# A helical minibinder against an ABC transporter substrate-binding protein

The target, an ABC transporter substrate-binding protein from Halomonadaceae: MNAWSPATLRRTGQALLVGSLLISSMAQAHPHGWIDMSVRVITNDDGAVTGLHQTWRMDPFYSLVVMEELQQVPGASLEQGLDQLGSEIRDNLTPQHYFTEVRVGDEPQTFGEVTEYTAMERDGRLTFMFILPLATPQPLSGQVLEYQVFDPTYYIEMVHEEEGDEPSPQALILNGEPDCALSVLPADPDPELVMQAALLDTDEEGEPGLGRHFAETGRVDCR

The starting binder, 63 residues long: MSLKDELEEKKKELAEVRFELKVAKILGVDEEEYQEIKREYDEAYDETVEAAFAYFDDLARRR

Modelled complex:
């Protein structure tokens, strides 16, 4: 019996595999979990951005639940379970572009297929790594690339990895040319939206697109 | 050896050390011995991450 089958319930799939597994009797507000992420912006030899390599480190509570379920699958090794989990995350998040929006200049970007990914575990935290290609390489010289990664329902909060109270130097990097200024810009939601999120129950949904207001922005400024 | 093959080899090594760590916990080895195996796991994990960076970044760069 597949222990993570509940993640495939008849729900729309927006609150997805990750959100569905975060059942907590003590959670009385959104978000109900978080992901610490880092982003590697990759350029080709022509200095065009071709993809975002993302690393998602799941919170310890979600990780505990999933790891216990993976270890209860008869006849499967943990490594086989992690491979299956990675496949399920890929399949469930592909229609939603892995919660990712990218602009180069003022132009919104579309994405290609994620064909390479892996899932691992250390210290009670699940990590999912994947390469999200842009549909078309985009010249970066003289441009500003901005991205946001967010769950529109705000079930899961996406935040950049931190060291102390600041984004980690490894939370956003540019691998390739040109040399650009990198920054992670904090979210600045209206206090009313913070209150709305705090009052939602585990199975409630807020206003459509609530999660966007809590998104951090990664910026690659090549002007 | 291709970058994909290198990643797969590192994942295999990681799984082997994970098993050693599991056995050490079950057998109740002393704290010093457990931490040494844990350090080996952390090293294998970091090597796997580096191999994934190398492979995934190379895929993106060649587009």
């Amino acid at each position: 019996m597949n222990a993570w089958s509940p993640a495939t319930l008849r729900r729309t799939g927006q609150a997805l595999l990750v959100g569905s597994l975060l059942i907590s009797s003590m959670a009385q507000a959104h978000p109900h979990g978080w992901i610490d992420m880092s982003v590697r912006v990759i350029t080709n030899d022509d200095g065009a951005v071709t993809g975002l390599h993302q690393t998602w480190r799941m919170d310890p509570f979600y990780s505990l639940v999933v790891m216990e379920e993976l270890q209860q699958v008869p006849g499967a090794s943990l490594e086989q379970g992690l491979d299956q989990l990675g496949s399920e995350i890929r399949d469930n998040l592909t229609p939603q572009h892995y919660f990712t929006e990218v602009r180069v200049g003022d132009e919104p970007q579309t994405f290609g297929e994620v064909t390479e990914y892996t899932a691992m575990e250390r210290d009670g935290r699940l990590t999912f790594m994947f390469i999200l290609p842009l549909a078309t390489p985009q010249p970066l010289s003289g441009q500003v690339l901005e991205y946001q990664v967010f769950d529109p329902t705000y079930y899961i909060e996406m935040v950049h990895e931190e060291e102390g109270d600041e984004p980690s130097p490894q939370a956003l990097i540019l691998n390739g040319e040109p040399d650009c200024a990198l920054s992670v810009l904090p979210a600045d939601p209206d206090p009313e939206l913070v209150m709305q999120a705090a009052l939602l129950d585990t199975d409630e949904e807020g206003e459509p697109g609530l999660g966007r207001h809590f998104a951090e922005t990664g910026r690659v400024d090549c002007r | 050896m291709s970058l994909k093959d290198e990643l797969e080899e590192k994942k295999k090594e990681l799984a082997e050390v994970r098993f050693e760590l599991k056995v050490a916990k079950i057998l109740g080895v002393d704290e010093e011995e457990y931490q040494e195996i844990k350090r080996e796991y952390d090293e294998a994990y970091d090597e796997t991450v580096e191999a994934a960076f190398a492979y995934f970044d190379d895929l993106a760069r060649r587009r």

The binder's second helix lies across target strands that offer nonpolar side chains (I42, M120, M129, I131) among charged ones (R40, E116, R122). Its first helix reaches target L78, E79 and T118. All structures and effects described here are computed predictions, with no binding measurements behind them.

## A to H at position 52

The modelled interaction gets weaker. Binder A52, in the second helix, rests against target M129. Histidine keeps that contact and hydrogen-bonds to target T118, but binder K11 loses its own bond to T118 and binder F56 leaves M129. The larger ring probably crowds its neighbours.

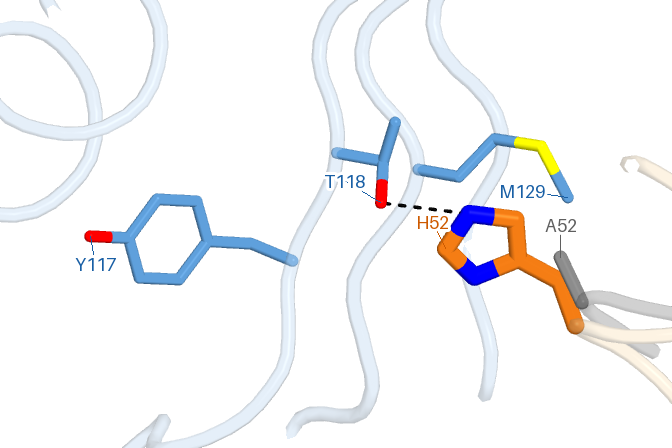
A to H at position 52, with the old side chain gray, the new one orange, and target Y117, T118 and M129 blue. The close-ups each come from a single predicted structure, whose polar contacts are dashed; the description keeps to bonds found in a majority of the models.

## F to H at position 53, A to D at position 60

Predicted affinity falls sharply, and the binder shifts pose. Binder F53 loses its packing against target R40, H53 and M129 on becoming histidine. Aspartate at 60 gives up alanine's contacts with target I42 and I131 and ends up near the like charge of target E68. Both swaps put polar groups on nonpolar surface, and their effects cannot be separated.

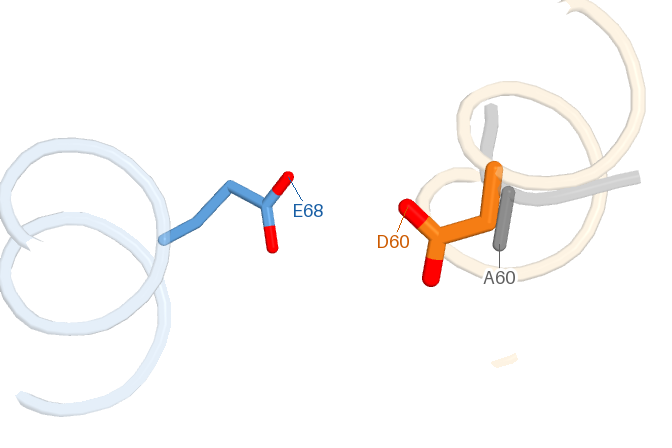
A to D at position 60 near target E68, with the old binder laid onto the new pose.

## R to Q at position 63

Predicted affinity holds about level, and the parent sequence stays. The binder's terminal R63 hydrogen-bonds to the backbone of target T50, L134 and A135 and lies against T50 and P133. Glutamine retains only the T50 packing, so those bonds appear dispensable.

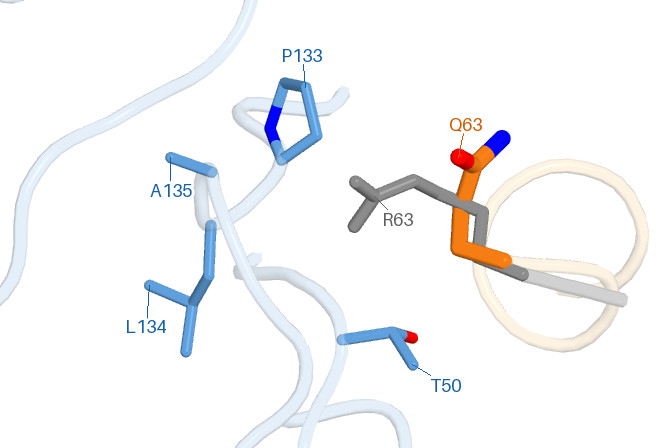
R to Q at position 63, with target T50, P133, L134 and A135.

## Y to L at position 41

This design is a poorer predicted binder. Binder Y41, in the second helix, hydrogen-bonds to the backbone of target E121 and lies against R122. Leucine, shorter and without a hydroxyl, makes no lasting contact, which likely explains the decline.

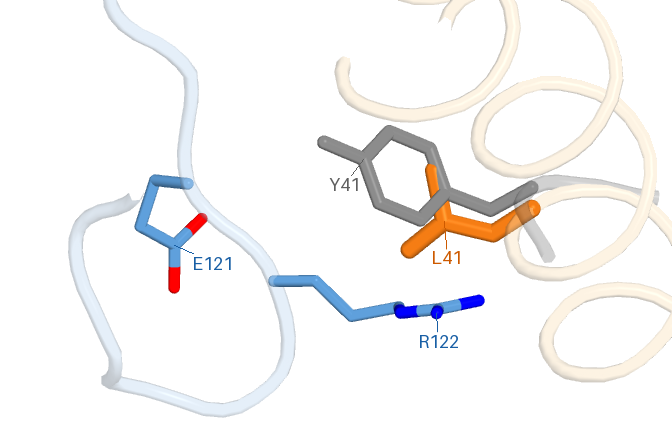
Y to L at position 41, with target E121 and R122.

## R to H at position 61

The modelled interaction weakens and the pose changes. Binder R61, late in the second helix, forms a salt bridge with target D45. Histidine is shorter and mostly neutral, and it finds no steady partner, suggesting that arginine's reach and charge help seat this end.

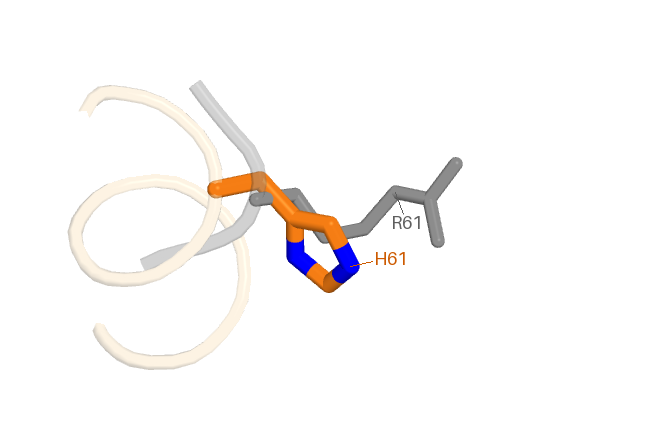
R to H at position 61, with the old binder laid onto the new pose.

## R to L at position 63

Predicted affinity falls. Leucine still touches target T50 and P133 but loses arginine's hydrogen bonds. Glutamine loses them too without penalty, so the likelier explanation is that this end of the binder prefers a polar side chain.

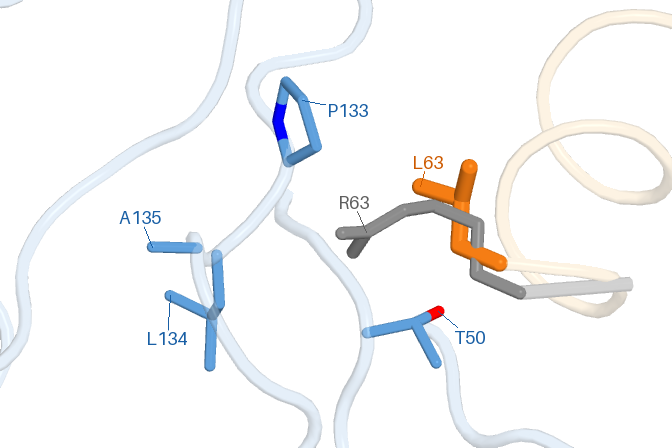
R to L at position 63, with target T50, P133, L134 and A135.

## E to K at position 43

Predicted affinity rises, and this design becomes the parent sequence. Neither side chain at this second-helix position touches the target steadily, so contacts do not explain the gain. The charge reversal may act indirectly, within the acid-rich binder.

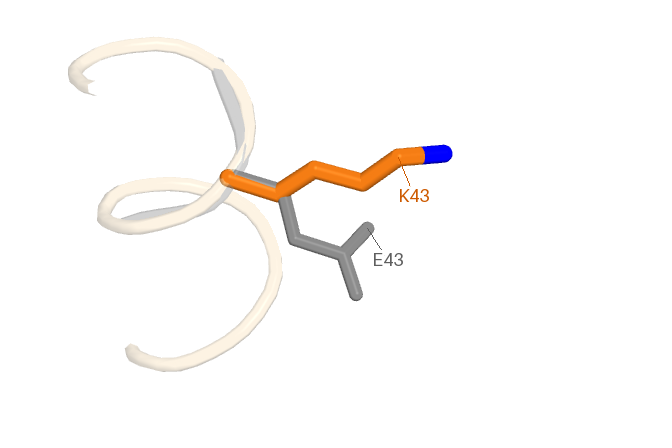
E to K at position 43, with no target residue close enough to draw.

## A to L at position 60

The modelled interaction gets stronger, and L60 joins the parent sequence. Leucine keeps alanine's contacts with target I42 and I131 and the backbone hydrogen bond to T50, while extending to target G51, L52, H53 and P133. Binder L59 also gains I131, although binder F56 loses F130 and R63 loses its bond to A135. Leucine seems to fill a largely nonpolar hollow that alanine leaves partly empty.

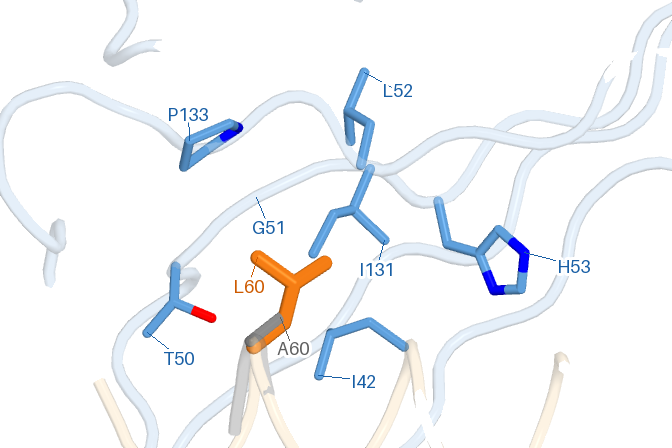
A to L at position 60, among target I42, T50, G51, L52, H53, I131 and P133.

## L to W at position 7, R to A at position 18

The pair gives a better predicted binder, and both first-helix swaps carry forward. Binder L7 has no steady target contact, whereas the broad tryptophan ring reaches target T118. Alanine at 18 surrenders arginine's packing on target L78 and its salt bridge with E121. Meanwhile binder V49 gains target M120, and binder K11 loses its bond to T118. The new packing may outweigh the losses, but neither swap is tested alone.

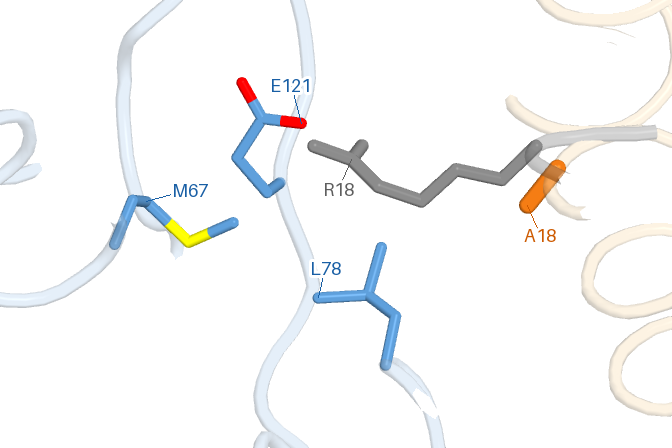
R to A at position 18, with target M67, L78 and E121.

## A to H at position 18

The modelled interaction is essentially unchanged, so the parent sequence keeps A18. Histidine restores contact with target L78 and hydrogen-bonds to E121, while binder Y45 loses its packing on E121. Contacts from position 18 seem to bring little net benefit.

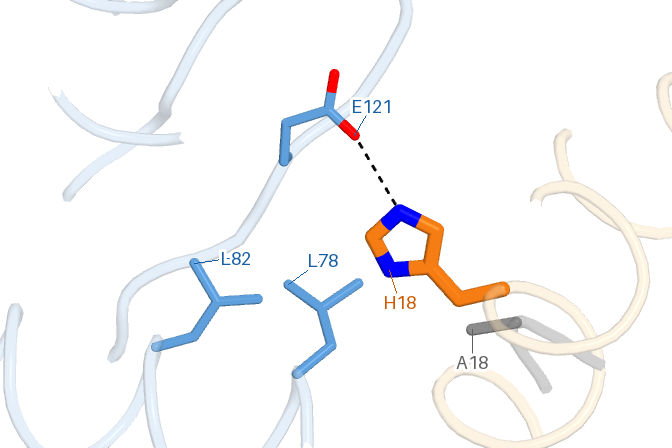
A to H at position 18, with target L78, L82 and E121.

## L to I at position 60

Predicted affinity drops. Isoleucine holds target I42, I131 and P133 and leans on T50, but misses G51, L52 and H53. Binder R61 also trades its D45 salt bridge for hydrogen bonds to target T43 and N175. Since the two side chains are isomers, shape probably decides: isoleucine branches nearer the backbone.

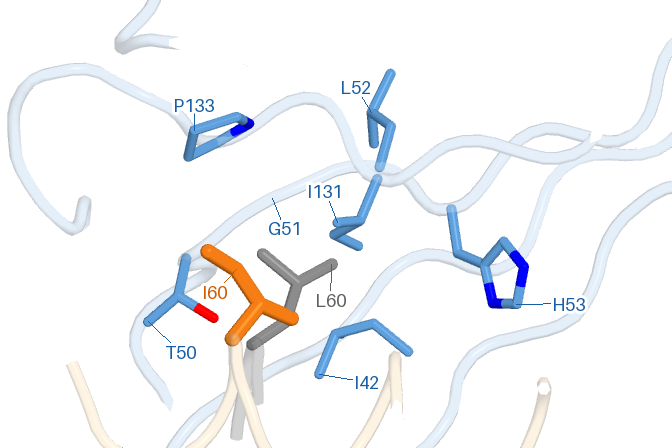
L to I at position 60, among target I42, T50, G51, L52, H53, I131 and P133.

## L to F at position 60

The modelled interaction gets much weaker. Phenylalanine keeps much of leucine's surroundings but misses target L52 and H53. Binder F56 loses target Y117 and M129, and binder D57 loses I42, despite new contacts elsewhere with target M129 and N44. The rigid ring appears too bulky for the hollow, unsettling the adjacent helical turn.

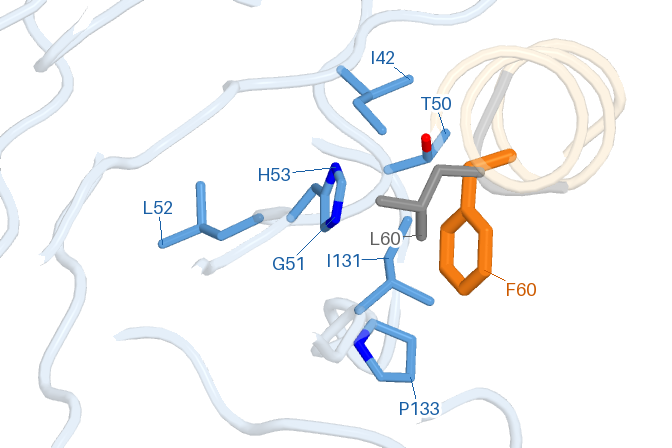
L to F at position 60, among target I42, T50, G51, L52, H53, I131 and P133.

## A to R at position 15, D to L at position 46

This design is a far poorer predicted binder. Arginine at 15 adds a salt bridge to alanine's existing contact with target E79. Leucine at 46 removes aspartate's salt bridge with target R122 and only grazes that residue, and binder Y45 loses target E121. Leaving R122 with less charge compensation is a plausible cause, though either swap could be responsible.

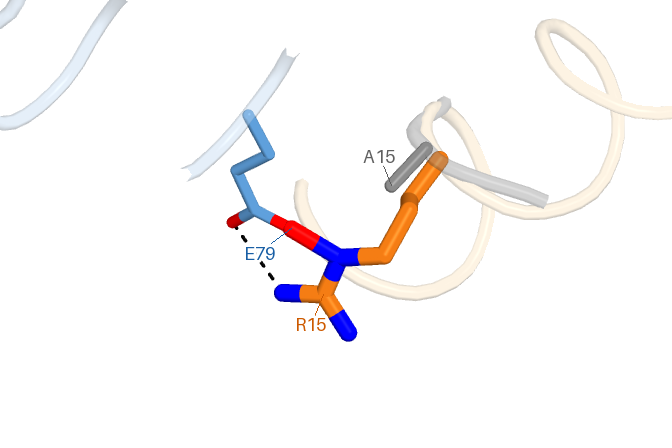
A to R at position 15, beside target E79.

## F to M at position 53

Predicted affinity scarcely moves, and F53 stays in the parent sequence. Methionine keeps contact with target H53 but lets go of R40 and M129. A flexible nonpolar chain apparently serves about as well as the ring.

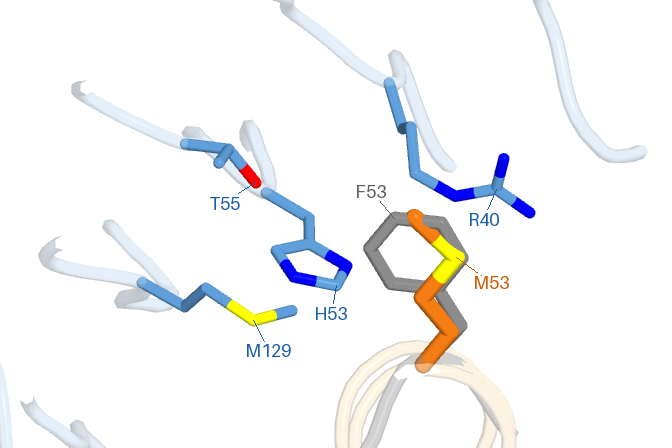
F to M at position 53, with target R40, H53, T55 and M129.

## K to R at position 11

The modelled interaction stays much the same, and the swap is not kept. Binder K11 by now only brushes target T118, whereas arginine forms salt bridges with target E79 and D83. Such pairs compete with water, which may explain why they add little.

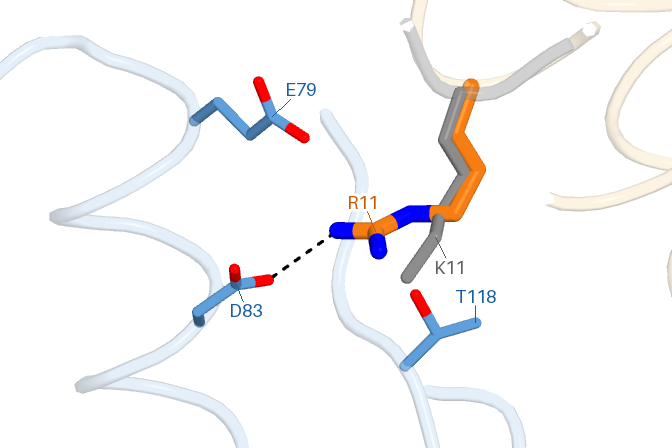
K to R at position 11, with target E79, D83 and T118.

## What the target wants from a binder

The best design carries W7, A18, K43 and L60, and is a far better predicted binder than the start, with a confidently modelled interface.

Its sequence: MSLKDEWEEKKKELAEVAFELKVAKILGVDEEEYQEIKREYDKAYDETVEAAFAYFDDLLRRR

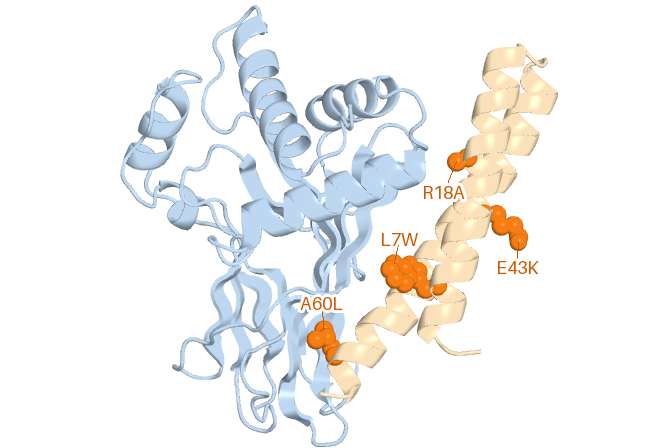
The final complex, with the target pale blue, the binder pale orange, and side chains that differ from the start as orange spheres.

The predictions favor a helix that lays nonpolar side chains along the target's strands. Binder position 60 does best with leucine in the hollow by target I42 and I131. Position 52 suits small alanine, and 53 takes phenylalanine or methionine. Binder Y45 and F56, never varied, cover target M120 and M129.

Around this core, the models favor binder Y41 against target E121 and R122, R61 opposite target D45, and a polar residue at 63. Binder D46 and D57 pair with target R122 and R40, though neither is tested alone. Binder K43 helps for unclear reasons, and W7 with A18 is supported only as a pair.

The predictions argue against histidine at 52 or 61, leucine at 41 or 63, isoleucine or phenylalanine at 60, and making 53 and 60 polar together. Extra polar contacts from positions 11 and 18 bring no clear predicted gain.